The binder covers a patch on lipoate--protein ligase from a Desulfurococcaceae archaeon, made up of the edge and face of a β-sheet and parts of the neighbouring helices. Every structure and binding outcome here comes from prediction rather than measurement.

Target sequence: MSEALIICDEKKRVGGKIVKVCVKLRDDLVERVMISGDFFVDPAEKFEELLQELSCMRIRKDEVVTVVAELLKKKELEFSGVTTEDILEVLNKILQ

Starting binder: SLKRILRIIKRLLEEAKKEGLPSAVVIERLKNARNGKNVYMVAFEGNGEEHPINDPIDDEKEREELVEELKKMGIKIIFIDEGEEEEENQ

Co-folded model of the target and the binder:
Amino acid sequence: MSEALIICDEKKRVGGKIVKVCVKLRDDLVERVMISGDFFVDPAEKFEELLQELSCMRIRKDEVVTVVAELLKKKELEFSGVTTEDILEVLNKILQ
Amino acid sequence: SLKRILRIIKRLLEEAKKEGLPSAVVIERLKNARNGKNVYMVAFEGNGEEHPINDPIDDEKEREELVEELKKMGIKIIFIDEGEEEEENQ
């Protein structure tokens, strides 16, 4: 019955890389968070794990930024060209 | 990225072929609520299970390139338009 909504936005650092974030939600539940861009991240395997965890969620819209922040911290990822704060900034902007 | 999407699909397809399992790629078109432009979400479907590929496509040329590469691989393509399933035009 309810239709999914997708909202995407991006941020480009001056002289740096682009981070793109998309959110798929239905009603006020976030089903997916997608993080992409031309940045580098290490270790790549941990980023793949993060993306898989973000591909099937049932997190309320007002909680998802906190959940993603905790997952990013747990994976101990090192980004180059962007930061985890850039990712969270775009995600928060998508969700207000 | 398109490169990452294709790499994952090729790996999953080879795994499905080794097990003799049917497979398809699902491409779902949604509209970005912020600007109204198309966003395509890709998943590999095999043995009744769906493997989401968590890289959106927001460039029509990249979507066309994906479809062309998938046709070269000989894999079935299922198009979904805002939740409604369609098969490749036949």

Each variant carries replacements in the binder and is compared with the parent, the best design so far.

## Variant 1: R4K, H51S

Once R4K and H51S are introduced, predicted binding is about unchanged. Binder Arg4 forms a salt bridge with target Glu48, whereas lysine only grazes target Gly37. Serine gives up histidine's faint contact with target Gln52. Binder Asn32 loses its hold on target Cys8, but binder Lys31 gains a backbone hydrogen bond to target Ile6, which may compensate. The parent stays.

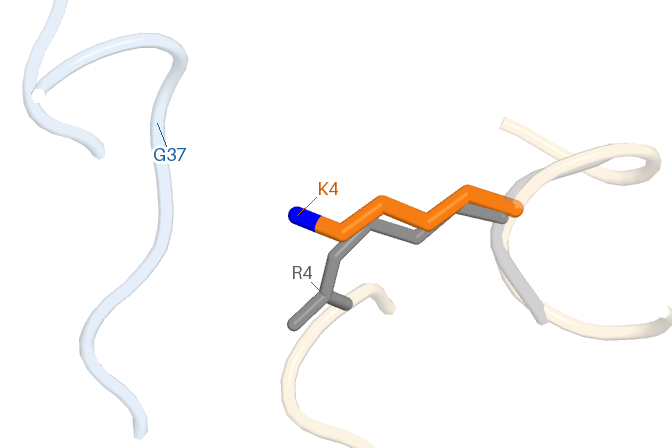
R4K near target Gly37, with the old binder laid onto the new pose, the old side chain gray, the new one orange and target residues blue. Dashes in these pictures mark polar contacts in a single prediction; only those that persist from model to model count as bonds in the text.

## Variant 2: L30M, E88V

The L30M/E88V variant is predicted to bind more strongly than the parent. In the binder's first strand, Met30 packs against target Ile6 just as leucine does, and position 88 makes no lasting contact either way. Flexible methionine may fit the sheet better, but the contacts do not explain the gain. This becomes the parent.

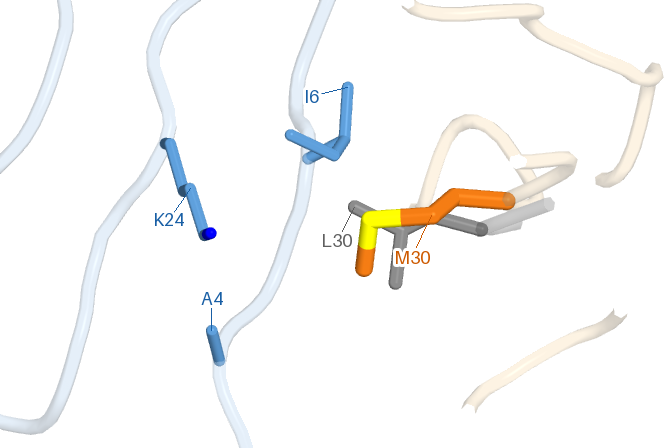
L30M with target Ala4, Ile6 and Lys24.

## Variant 3: N32Y, H51F

With N32Y and H51F, modelled binding is greatly diminished. Binder Asn32 hydrogen-bonds to the backbone of target Cys8. Tyrosine instead lies against target Ile6 and Cys8 and bonds to target Lys20, while binder Arg34 loses its bond to the backbone of target Lys93. Phe51, like histidine, only brushes target Gln52. The bulky tyrosine may unsettle its neighbours. The parent stays.

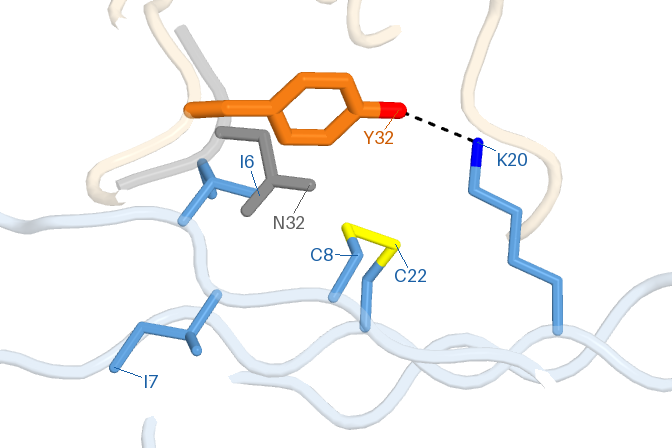
N32Y with target Ile6, Cys8 and Lys20.

## Variant 4: N32L, D55E

The binder bearing N32L and D55E is expected to engage the target far less tightly than the parent does. Leu32 rests on target Ile6, and its side chain cannot hydrogen-bond to target Cys8. Glu55 drops a marginal contact with target Leu51. The salt bridges from binder Arg34 to target Asp9 and binder Arg7 to target Glu48 also disappear, suggesting a wider disturbance. Neither replacement is kept.

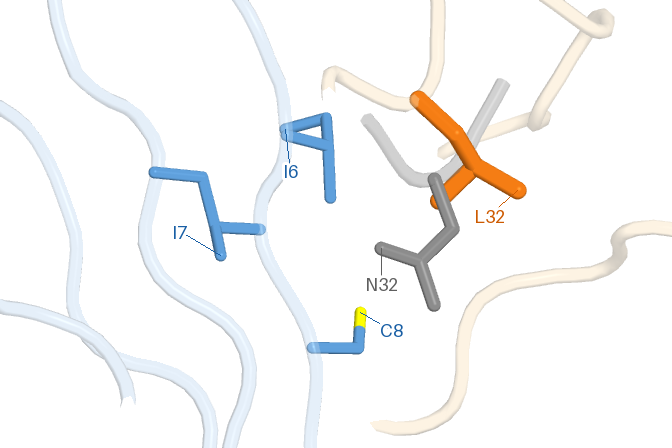
N32L with target Ile6, Ile7 and Cys8.

## Variant 5: I53A, D55Y

Once I53A and D55Y are introduced, the design becomes a weaker binder in the model. Ala53 loses isoleucine's light touch on target Arg32, and Tyr55 packs against target Ser36. Between them, binder Asn54 loses a hydrogen bond to target Arg32. Its flanking residues may help position it. The parent stays.

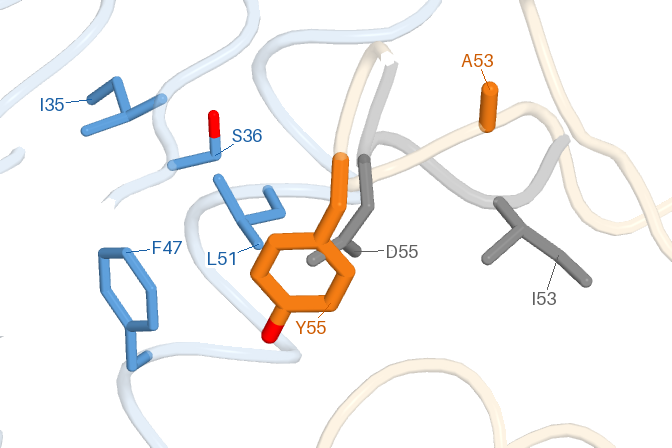
I53A and D55Y with target Ile35, Ser36, Phe47 and Leu51.

## Variant 6: R7K, R11L, A33S

The R7K/R11L/A33S variant is predicted to bind less strongly than the parent. Arg7 and Arg11, on the binder's helix, both form salt bridges with target Glu48, and neither replacement keeps that contact. Ser33 retains the backbone pairing with target Ile6 and adds a hydrogen bond there. Removing both arginines from an acidic partner is a plausible cost. The parent stays.

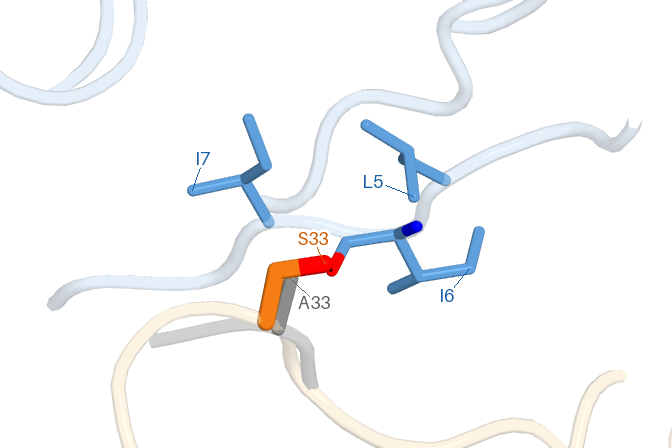
A33S with target Leu5, Ile6 and Ile7.

## Variant 7: R7N, H51Q

With R7N and H51Q, computed binding is preserved. Asn7 gives up the salt bridge to target Glu48, and Gln51 no longer brushes target Gln52. Arg7 therefore looks dispensable, perhaps because binder Arg4 and Arg11 remain nearby. The parent stays.

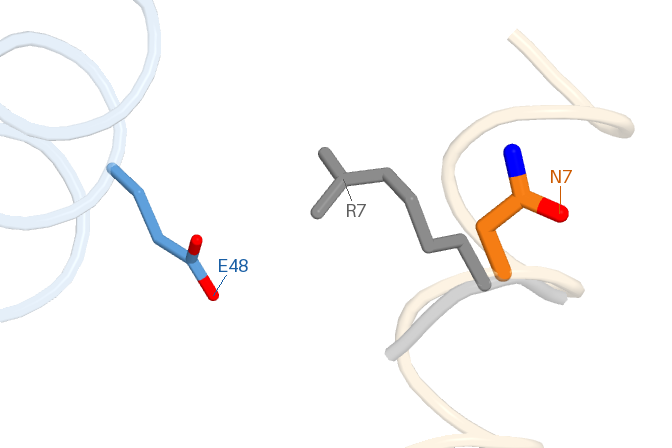
R7N with target Glu48.

## Variant 8: K17R, A33K, M41I

The binder bearing K17R, A33K and M41I is expected to engage the target about as tightly as the parent does. Binder position 17 stays off the interface. Lys33 keeps the backbone pairing and adds packing on target Leu5, which binder Met30 now also reaches. The shorter Ile41 holds target Ile6 but loses target Arg32 and Met34. Gains and losses may cancel, and the parent stays.

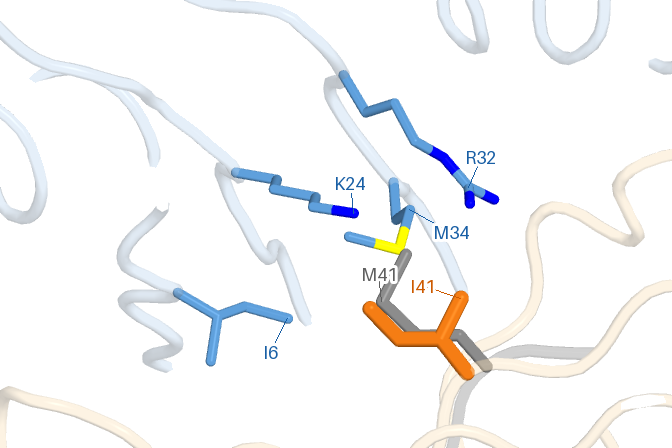
M41I with target Ile6, Lys24, Arg32 and Met34.

## Variant 9: R7K, N32Y

Once R7K and N32Y are introduced, predicted binding is much weaker. Lys7 misses target Glu48, and Tyr32 packs on target Ile6 and Cys8 without asparagine's hydrogen bond. The binder shifts, and its Arg34 lets go of target Asp9 and Lys93. Since losing Arg7 is tolerated in variant 7, tyrosine is the likelier cause. The parent stays.

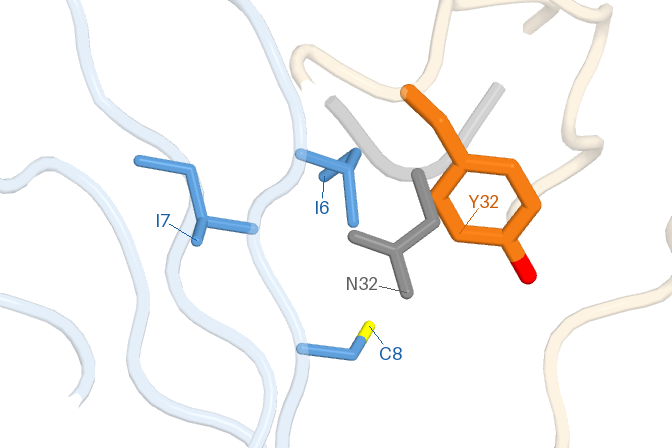
N32Y with target Ile6, Ile7 and Cys8.

## Variant 10: K18R, M41I, N47D

The K18R/M41I/N47D variant is predicted to bind about as strongly as the parent. Binder positions 18 and 47 make no lasting target contact. Ile41 now keeps target Met34 and loses target Ile6 and Arg32, while the backbone of binder Ile53 gains a bond to target Arg32. The sheet seems to accept either hydrophobic residue. The parent stays.

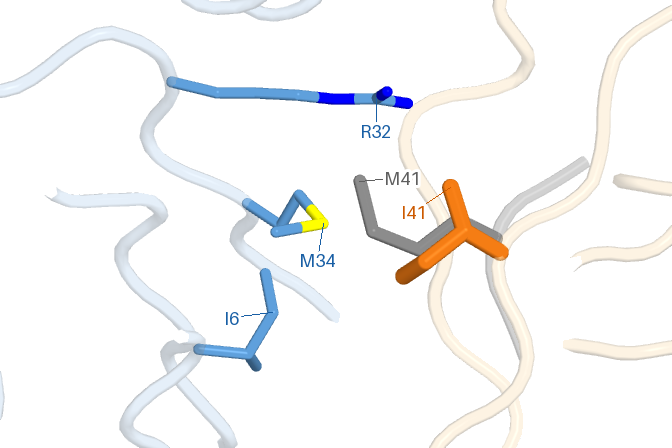
M41I with target Ile6, Arg32 and Met34.

## Variant 11: A33E, R34K

With A33E and R34K, modelled binding is preserved. Glu33 keeps the backbone pairing with target Ile6 and packs on target Leu5 and Ile7. Lys34 maintains the salt bridge to target Asp9, but trades the backbone bond to target Lys93 for an approach between like charges. Keeping the Asp9 bridge may be enough. The parent stays.

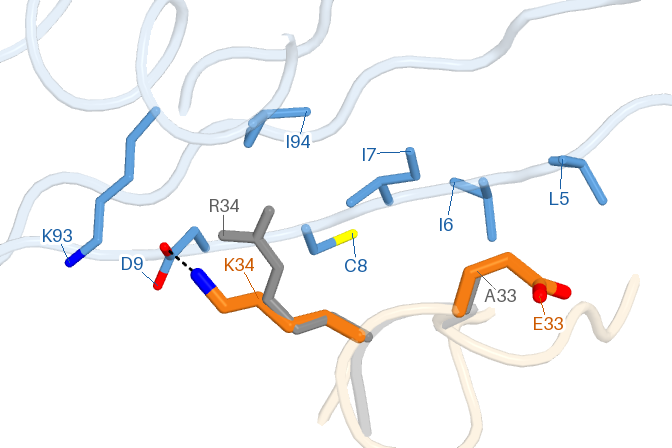
A33E and R34K with target Leu5, Ile6, Ile7, Asp9 and Lys93.

## Variant 12: R34L, N54K

The binder bearing R34L and N54K is expected to engage the target less tightly than the parent does. Leu34 touches target Asp9 but cannot pair with its charge. Asn54's compact amide bonds to target Arg32 and the backbones of target Val33 and Leu51, whereas lysine merely packs on Leu51. Either polar loss could be responsible. The parent stays.

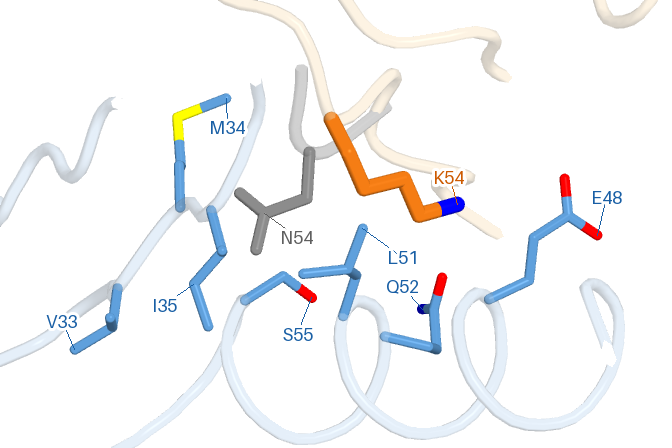
N54K with target Val33, Met34, Leu51 and Ser55.

## Variant 13: M30D, V42W, I53F

Once M30D, V42W and I53F are introduced, computed binding weakens. Asp30 still touches target Ile6, but places a charge against a hydrophobic side chain, which is probably unfavorable. Trp42 and Phe53 make no lasting target contact, though their bulk could affect the binder's fold. The parent stays.

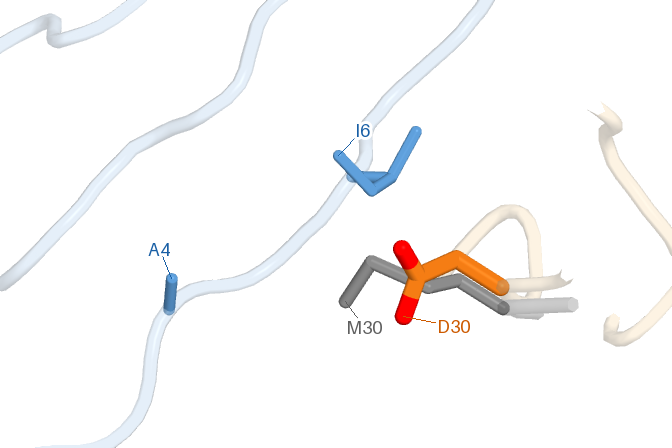
M30D with target Ala4 and Ile6.

## Variant 14: A33K, P56A

The A33K/P56A variant is predicted to bind more strongly than the parent. Lys33 again adds packing on target Leu5, and binder Met30 extends to target Ala4 and Leu5. Ala56 only grazes target Cys22 and Met34, where proline packs, and binder Asn54 loses target Arg32 and Met34. Better seating along the strand may outweigh these losses, although A33K brings no net gain in variant 8. This becomes the parent.

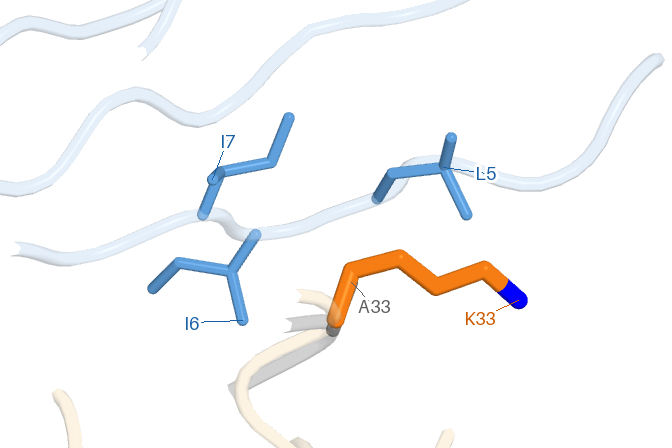
A33K with target Leu5, Ile6 and Ile7.

## Variant 15: I8V, K10R, M41I

With I8V, K10R and M41I, modelled binding is enhanced. Val8, like isoleucine, just skims target Glu48, and binder position 10 stays off the interface. Ile41 keeps methionine's packing on both target Ile6 and Met34, and binder Arg4 gains packing on target Leu51. These small changes do not clearly explain the gain, and earlier variants containing M41I are neutral. This becomes the parent.

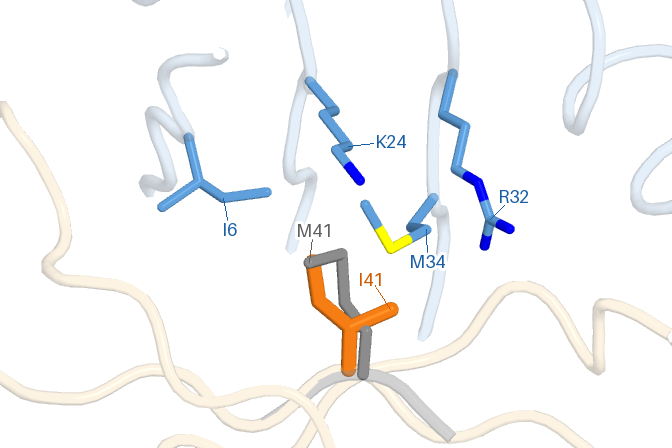
M41I with target Ile6, Lys24, Arg32 and Met34.

## Variant 16: M30L, I41M

The binder bearing M30L and I41M is expected to engage the target less tightly than the parent does. Binder Met30 spans target Ala4, Leu5, Ile6 and Lys24, but leucine reaches only Ile6. Met41 adds target Lys24 and Arg32 to its contacts, yet the pair still loses ground. This hints that methionine's reach is more useful at position 30. The parent stays.

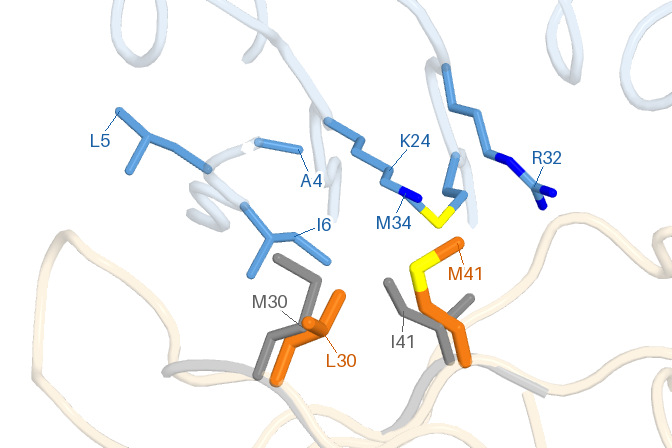
M30L and I41M with target Ala4, Leu5, Ile6, Lys24, Arg32 and Met34.

## The best design

Variant 15 is the overall best, carrying I8V, K10R, L30M, A33K, M41I, P56A and E88V. It is predicted to bind far better than the starting design, with a confidently modelled interface.

Final binder: SLKRILRVIRRLLEEAKKEGLPSAVVIERMKNKRNGKNVYIVAFEGNGEEHPINDAIDDEKEREELVEELKKMGIKIIFIDEGEEEEVNQ

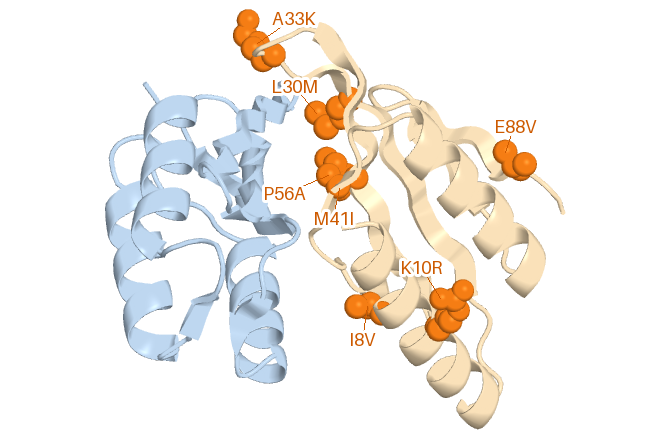
The final complex, with the target pale blue, the binder pale orange and side chains that differ from the start shown as orange spheres.

## What this target wants

The predictions favor a binder that pairs its backbone at position 33 with target Ile6 and covers the surrounding sheet with hydrophobic side chains: methionine at 30, valine at 39, and isoleucine or methionine at 41. Position 33 accepts long side chains of either charge that lie against target Leu5.

They also favor asparagine at binder positions 32 and 54, where a small amide can bond to the target's backbone, and a positive residue at 34 for target Asp9. Arginines on the binder's helix complement target Glu48, though no single one is shown to be essential. Binder Glu28 and Asp58 pair with target Lys24 and Lys20 but are untested.

The clearest thing to avoid is tyrosine or leucine at binder position 32. Aspartate at 30, leucine at 34, lysine at 54 and the joint loss of Arg7 and Arg11 also accompany weaker predicted binding, although each is tested only alongside other replacements.